Engineer: A phenylalanine, followed directly by a proline, sits on a helix of our target, a putative 4-carboxymuconolactone decarboxylase from Bacillales.

The target sequence is: MQIHDDTYNKGMEILKKIDSEHYQSIVDSFKDTVAPDLGQLAVEFNYGQIFSRPGLDLKSRLLATVAGLTAMGNTQQLRFYINGALNLGWTEEEIVECMMQMLIYAGFPVALNSILTVAAEVFAERKTKSNKGGSE

The starting minibinder, 89 residues long, is: SYQSYEEFAKFVESQEGHQEYMKMQYRALDAFDKLLKINLAYNPDDAVARQLLEMIKDFKANYDKYYNDAEAAAAFLIKLKAFLQENQQ

Co-folded model of the target and the binder:
């Protein structure tokens, strides 16, 4: 029994908790690239080794990730983690407060761009799904 | 996430999707309006913050147009995004 299989499976369980609907597509996005093993390594290291550490719970780790990506201006990954933060119980207001806090370090253009292009898109999409499925 | 972006593109093509997206844009820009005003009270020479506030003011004054006209809204958002990208570090 290989240690990588256990770590990979732990990583996949973490990913599934973050986004049970789309977690597989993240892994699959690496399959046809020049470095197809990166998907497996990301699952093993990012989720199996880092996100799974017991010293901070997963819900808190997602908000920290949203903060970090906002401050870096990494809007490409933000959609997944904002969705994940909502799935794990953060409110829209709490997520926006977290992203606005990054104004202190990253400035208005980076923080506003992240909120307008990613958070607003995610919130609008989820609001429409909630309206079709009933009250919030 | 790749599938999510394609699904969102289809979502905003509808009038309902566009109008919900505009509501979320208004909420975000309104929150930044308040923070930019506070920033300018303490840092009155912040030219980037001043220009952003002016762009937000224009969005809010013309919100009914952007809410009902996706082409007009896209033109504004393209201009705003370009300004934000030019002023990132």
């Amino acid at each position: 029994m290989q240690i990588h299989d256990d770590t990979y499976n732990k990583g996949m369980e973490i990913l599934k908790k973050i986004d049970s609907e789309h977690y597989q597509s993240i892994v699959d996005s690496f399959k046809d690239t020049v470095a197809p093993d990166l998907g497996q390594l990301a699952v093993e290291f990012n989720y199996g080794q880092i996100f799974s550490r017991p010293g901070l719970d997963l819900k808190s780790r997602l908000l920290a990730t949203v903060a970090g990506l906002t401050a870096m201006g990494n809007t490409q990954q933000l959609r997944f983690y904002i969705n994940g933060a909502l799935n794990l119980g953060w409110t829209e207001e709490e997520i926006v407060e977290c992203m606005m806090q990054m104004l202190i370090y990253a400035g208005f253009p980076v923080a506003l761009n992240s909120i307008l292009t990613v958070a607003a898109e995610v919130f609008a999409e989820r609001k429409t799904k909630s309206n079709k499925g009933g009250s919030e | 996430s790749y599938q999510s972006y394609e699904e969102f593109a289809k979502f905003v093509e509808s009038q309902e999707g566009h109008q919900e997206y505009m509501k979320m844009q208004y909420r975000a820009l309104d929150a930044f309006d308040k923070l930019l005003k506070i920033n300018l009270a303490y840092n009155p020479d912040d030219a980037v913050a001043r220009q952003l506030l002016e762009m937000i003011k224009d969005f809010k004054a013309n919100y009914d147009k952007y809410y009902n006209d996706a082409e007009a809204a896209a033109a504004f958002l393209i201009k705003l995004k370009a300004f934000l990208q030019e002023n990132q570090q």

Analyst: That residue is the target's Phe108. Every structure and binding effect we discuss is predicted rather than measured. The starting binder has no reliable placement on the target. It is our first reference, meaning the best design so far, on which each mutant is built and against which it is judged.

Engineer: What comes of serine 1 to threonine, at the binder's tip, with phenylalanine 8 to lysine in helix 1?

Analyst: The ranking is essentially unchanged, so the reference stays. Neither version settles into a dependable pose, leaving no contacts to interpret.

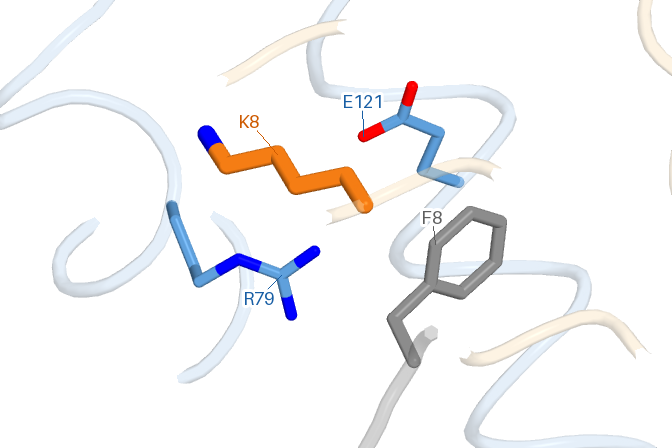
Phenylalanine 8 to lysine near target Arg79 and Glu121, with the old binder laid onto the new pose, the old side chain gray, the new orange and target residues blue. Here and below, any dashes link polar atoms that lie close in one sampled model; the text follows the consensus of the predictions, so the two can differ.

Engineer: How about glutamine 25 to tyrosine and leucine 36 to phenylalanine, both in helix 2?

Analyst: This mutant ranks worse and is dropped. Its placement is also uncertain, so contacts cannot explain the cost of adding these rings.

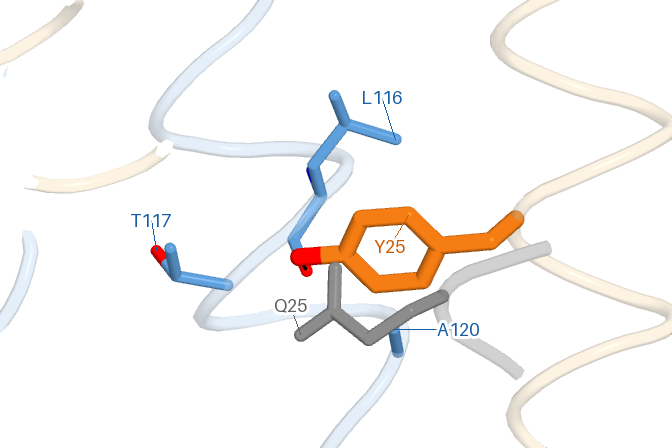
Glutamine 25 to tyrosine, with target Leu116, Thr117 and Ala120.

Engineer: And serine 4 to leucine, in the opening loop?

Analyst: Computed binding stays about level, and the serine remains. A greasier side chain here still yields no trustworthy pose.

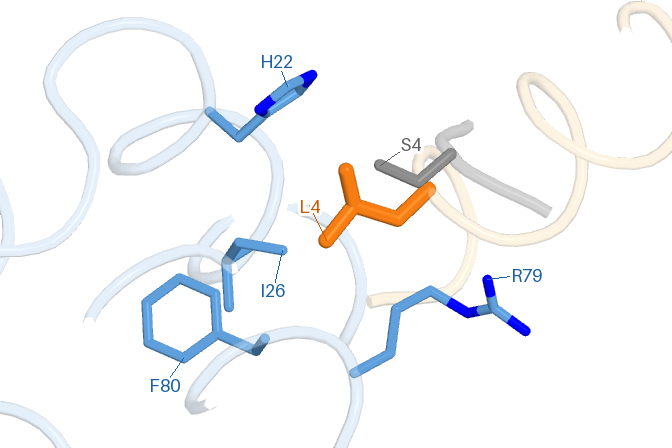
Serine 4 to leucine, with target His22, Ile26, Arg79 and Phe80.

Engineer: What about alanine 28 to isoleucine with asparagine 39 to tyrosine, in helix 2?

Analyst: The modelled interface improves greatly, and both edits enter the reference. The binder now has a defined pose, with its Ile28 against target Ile115 and Leu116, and its Tyr39 against target Phe108. Larger hydrophobic surfaces plausibly let helix 2 grip this nonpolar patch, though neither edit can be credited alone.

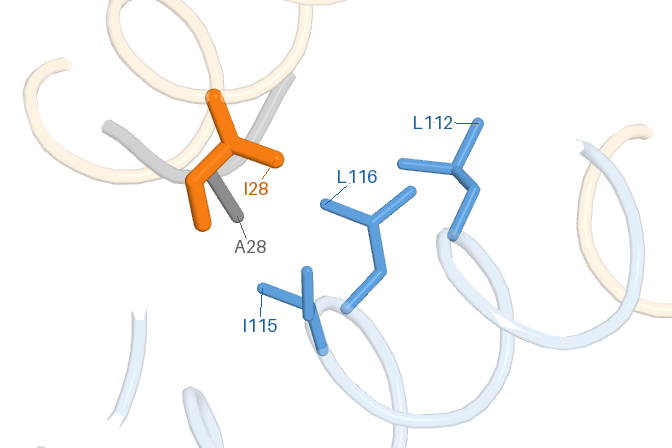
Alanine 28 to isoleucine, with target Leu112, Ile115 and Leu116.

Engineer: On the same helix, what do glutamine 25 to phenylalanine and leucine 35 to methionine do?

Analyst: They underperform in silico, and neither is kept. Binder Phe25 rests on target Leu116 and Ala120, which the glutamine only grazes. Binder Met35 retains target Phe108 and adds Leu103. The extra packing does not explain the decline.

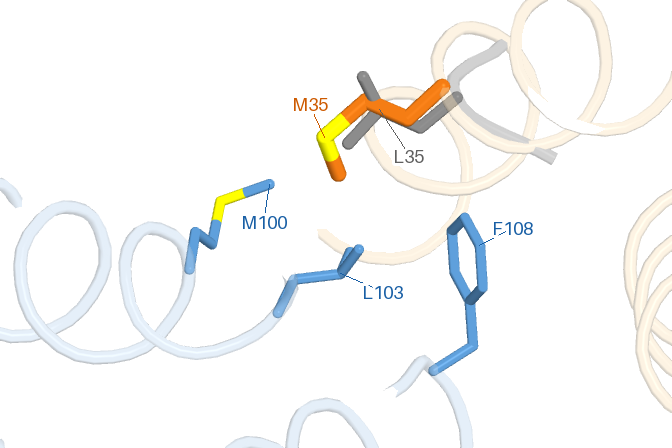
Leucine 35 to methionine, with target Met100, Leu103 and Phe108.

Engineer: How does methionine 24 to phenylalanine in helix 2 fare, with leucine 84 to glutamate in helix 4?

Analyst: Computed binding goes down, so the reference holds. Binder Phe24 adds target Val96 and Ile115 to the methionine's partners, Ala120 and Phe123. Binder Glu84 keeps target Pro109 and hydrogen-bonds to Asn113, but trades Leu112 for Val110.

The pose also shifts. Binder Tyr21 and Gln25 engage target Leu116, and binder Leu52 meets target Phe108, while binder Lys81 and Gln88 leave target Thr117 and Pro109, respectively. A charge in nonpolar surroundings may be costly, but the edits are not separated.

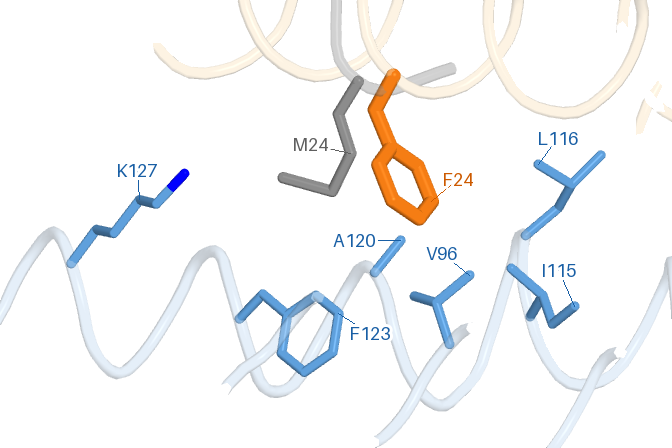
Methionine 24 to phenylalanine, with target Val96, Ile115, Ala120 and Phe123.

Engineer: And leucine 84 to arginine alone?

Analyst: It ranks far worse, and the leucine stays. Binder Leu84 nestles against target Pro109, Leu112 and Asn113, whereas the mutant has no reliable pose. This largely nonpolar spot seems ill suited to a long, charged side chain.

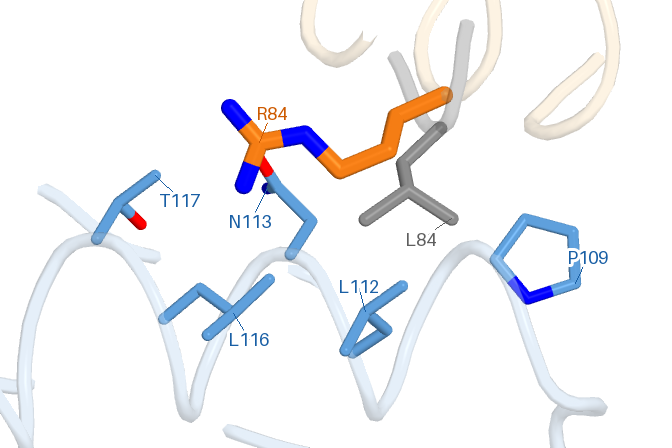
Leucine 84 to arginine, with target Pro109, Leu112 and Asn113.

Engineer: In helix 1, what follows from glutamate 7 to leucine with phenylalanine 11 to isoleucine?

Analyst: The pair is computed to be roughly neutral and is not adopted. Binder Glu7 lies against the like-charged target Glu125, and leucine removes that repulsion but hardly reaches the residue. Binder position 11 keeps target Ala124 while exchanging Lys127 and Thr128 for Glu125. Gains and losses may cancel.

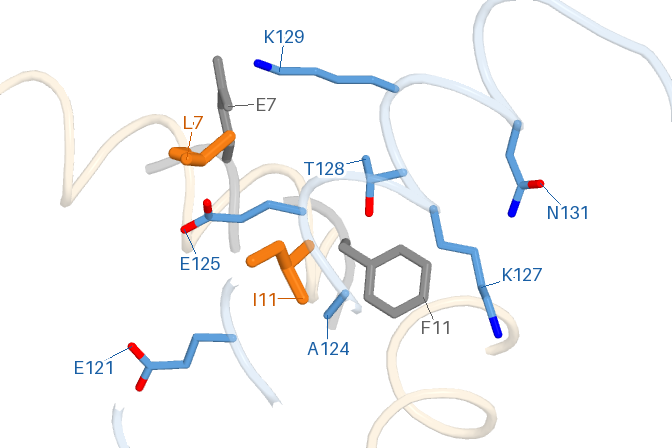
Phenylalanine 11 to isoleucine and glutamate 7 to leucine, with target Ala124, Glu125, Lys127 and Thr128.

Engineer: What about lysine 81 to serine and glutamine 85 to asparagine, in helix 4?

Analyst: The modelled interface deteriorates, and both are discarded. Binder Asn85 hydrogen-bonds to target Asn113, which the glutamine only brushes, and binder Gln88 bonds there too. However, binder Ser81 scarcely reaches target Thr117, where the lysine packs. The new bonds may not repay that lost packing.

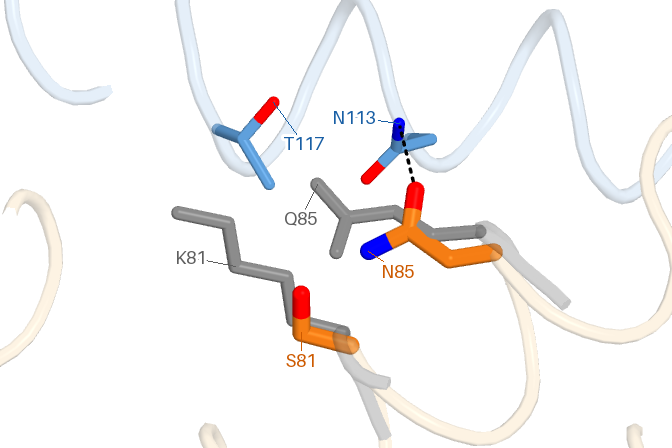
Lysine 81 to serine and glutamine 85 to asparagine, with target Asn113 and Thr117.

Engineer: How does phenylalanine 11 to leucine do?

Analyst: It outperforms the reference in silico and replaces it. The binder's ring lies on target Ala124, Lys127 and Thr128, whereas the leucine sits against Glu121, Ala124 and Glu125 and makes a backbone hydrogen bond to Thr128. Binder Ser1 and Tyr2 also pick up target Glu121, and binder Glu13 meets target Thr128. Leucine's shape may seat the whole N-terminal stretch more snugly.

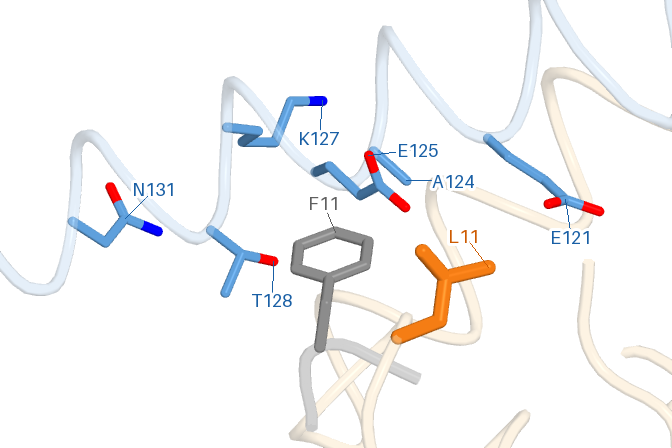
Phenylalanine 11 to leucine, with target Glu121, Ala124, Glu125 and Thr128.

Engineer: And leucine 35 to valine, in helix 2?

Analyst: That edit is computed to be unfavorable and is left out. The valine keeps target Phe108 and adds Leu103, but binder Leu11 loses its backbone bond to target Thr128. Valine's poorer fit to helices could contribute, although the mutant containing methionine here also falls behind, suggesting a preference for leucine's shape.

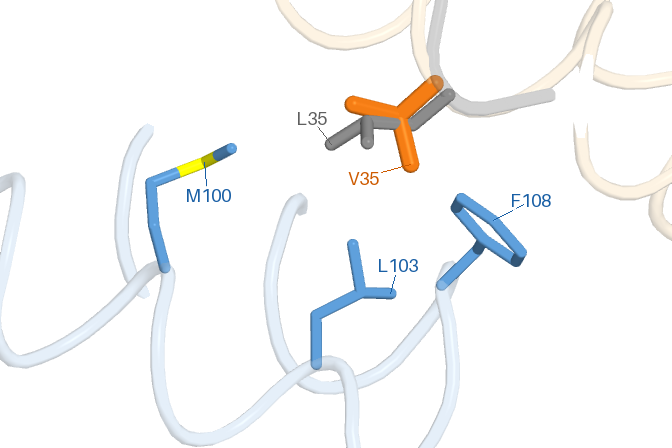
Leucine 35 to valine, with target Met100, Leu103 and Phe108.

Engineer: What happens with lysine 81 to asparagine plus leucine 84 to serine?

Analyst: Computed binding drops sharply, and the reference stands. There, binder Lys81 now forms a salt bridge with target Glu121, and binder Leu84 covers target Pro109, Leu112 and Asn113. The mutant cannot be placed reliably, presumably because short, neutral polar side chains supply neither the charge nor the packing.

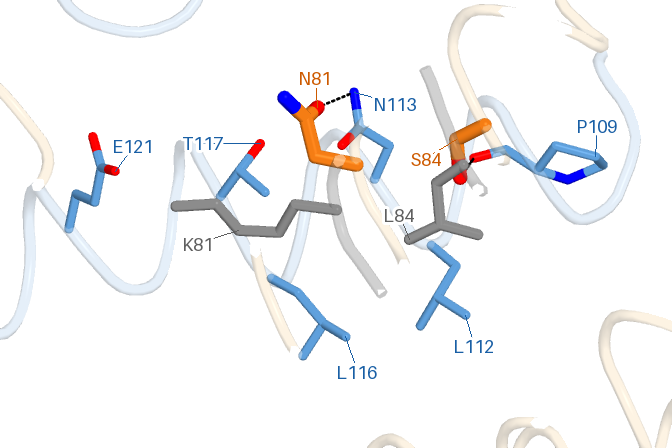
Leucine 84 to serine and lysine 81 to asparagine, with target Pro109, Leu112, Asn113 and Glu121.

Engineer: How about phenylalanine 32 to methionine with leucine 36 to tryptophan, in helix 2?

Analyst: This mutant ranks far worse and is set aside. Binder Phe32 fits among target Met100, Phe108, Ala111, Leu112 and Ile115. Methionine gains Leu103 but gives up Ala111 and Ile115. Binder position 36 stays on target Phe108, while binder Gln85 loses a hydrogen bond to target Asn113. The missing ring, the tryptophan's bulk or both could be responsible.

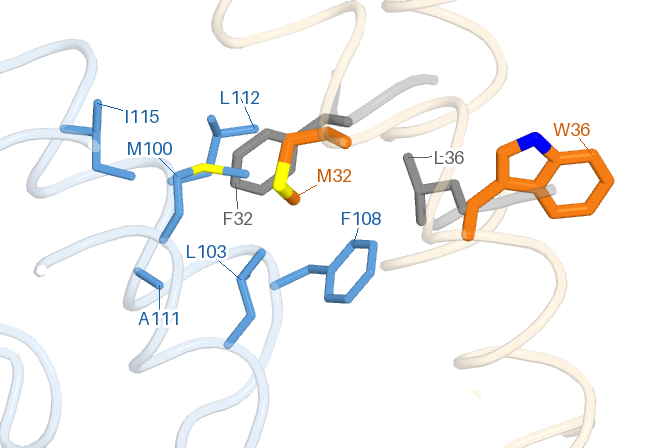
Phenylalanine 32 to methionine and leucine 36 to tryptophan, with target Met100, Phe108, Ala111 and Ile115.

Engineer: What does leucine 11 to glutamate give?

Analyst: The modelled interface deteriorates badly, so the leucine is retained. Its hold on target Glu121, Ala124, Glu125 and Thr128 gives way to no lasting contact, and binder Ser1, Tyr2 and Glu13 lose contacts too. The target's glutamates probably repel the new charge, while their side-chain carbons can accommodate a nonpolar neighbor.

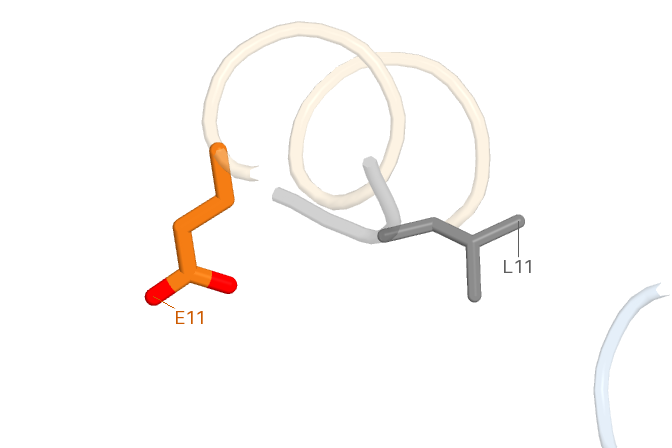
Leucine 11 to glutamate, with the old binder laid onto the new pose and no target residue near enough to draw.

Engineer: And serine 1 to arginine?

Analyst: It underperforms in silico and is not kept. The serine hydrogen-bonds to target Glu121, while the arginine leans on that residue and makes a backbone bond. No salt bridge appears despite the opposite charges, and binder Gln85 loses its bond to target Asn113, which may contribute.

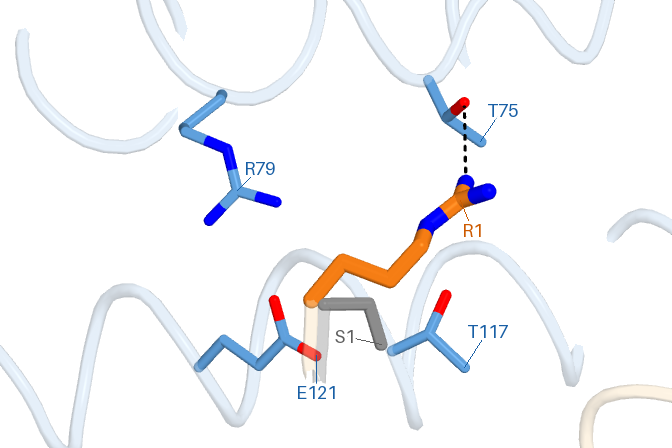
Serine 1 to arginine, with target Arg79, Thr117 and Glu121.

Engineer: What about tyrosine 2 to phenylalanine in the opening loop, with alanine 49 to asparagine in helix 3?

Analyst: Computed binding goes up, and both edits join the reference. Binder Phe2 rests on target Glu121 as the tyrosine does, so that contact needs no hydroxyl. Binder Asn49 reaches target Phe108, whereas the alanine has no stable partner, although binder Ile28 slips off target Leu116. Fuller coverage of Phe108 may help, but either edit could carry the gain.

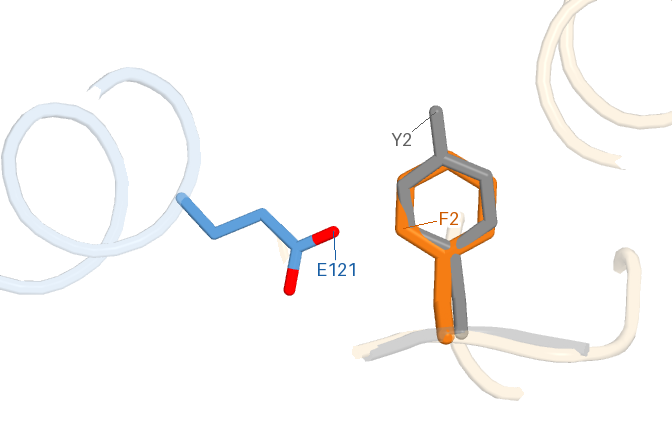
Tyrosine 2 to phenylalanine, with target Glu121.

Engineer: How do phenylalanine 2 to arginine and phenylalanine 32 to isoleucine fare?

Analyst: Together they are computed to be strongly unfavorable, and both rings stay. Binder Arg2 lets go of target Glu121, as does binder Ser1. Binder Ile32, like methionine there, gains target Leu103 but loses Ala111 and Ile115. Binder Ile28 regains target Leu116, apparently without making up for the lost aromatic packing.

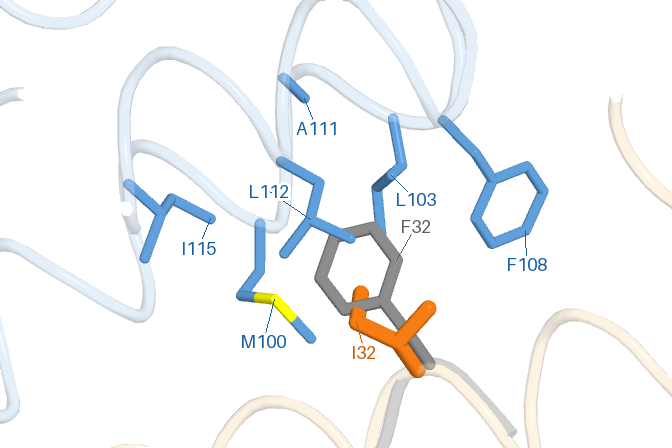
Phenylalanine 32 to isoleucine, with target Met100, Leu103, Phe108, Ala111 and Ile115.

Engineer: And serine 1 to arginine combined with leucine 36 to tryptophan?

Analyst: The combination ranks far worse and is rejected. Binder Arg1 exchanges the serine's bond to target Glu121 for packing on Thr117, close to the target's like-charged Arg79. Binder Trp36 keeps target Phe108 and adds Leu112, which binder Leu52 loses. Since the arginine alone costs less, the tryptophan probably adds harm, perhaps by crowding.

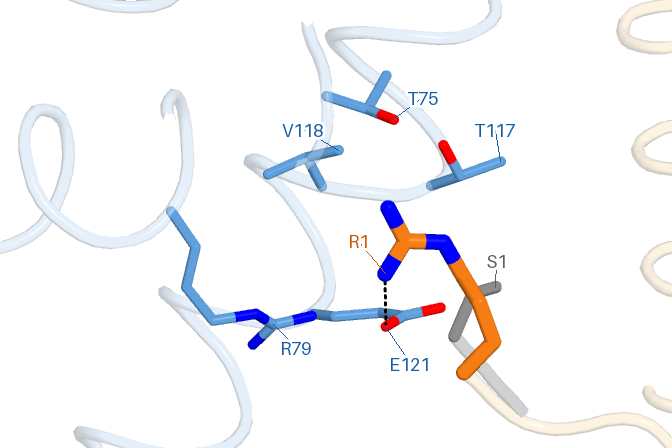
Serine 1 to arginine, with target Thr75, Arg79, Thr117 and Glu121.

Engineer: Which design comes out on top overall?

Analyst: The current reference, which ranks far better than the start and has a confidently predicted interface. It carries tyrosine 2 to phenylalanine, phenylalanine 11 to leucine, alanine 28 to isoleucine, asparagine 39 to tyrosine and alanine 49 to asparagine.

Its sequence is: SFQSYEEFAKLVESQEGHQEYMKMQYRILDAFDKLLKIYLAYNPDDAVNRQLLEMIKDFKANYDKYYNDAEAAAAFLIKLKAFLQENQQ

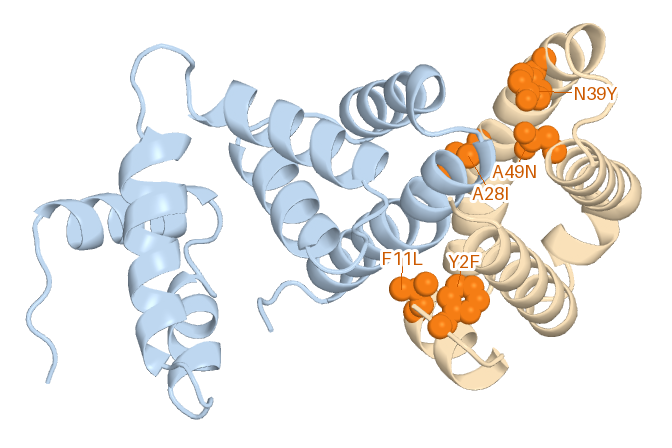
The whole final complex, with the target pale blue, the binder pale orange and side chains that differ from the start as orange spheres.

Engineer: So what does this target want from a binder?

Analyst: The predictions favor well-fitted hydrophobic cover from target Phe108 to Leu116. The binder's aromatic Phe32 sits at the center, with Ile28 on target Ile115, while binder Leu35, Leu36, Tyr39 and Asn49 surround target Phe108. From helix 4, a nonpolar Leu84 is favored against target Pro109 and Leu112.

Farther along, they favor leucine at binder position 11, beside target Ala124, and binder Ser1, Phe2 and Lys81 offering target Glu121 a hydrogen bond, a ring and a positive charge. Binder Glu13 and Glu20 form salt bridges with target Lys132 and Lys127, respectively, though no mutant tests them.

They disfavor charged or small polar residues at binder position 84, glutamate at 11, arginine at 1 and valine at 35. On the evidence of paired edits only, they also disfavor losing the ring at 2 or 32, enlarging 36 and shortening 81. Side chains that fit the patch appear to matter more than ones that simply touch more of it.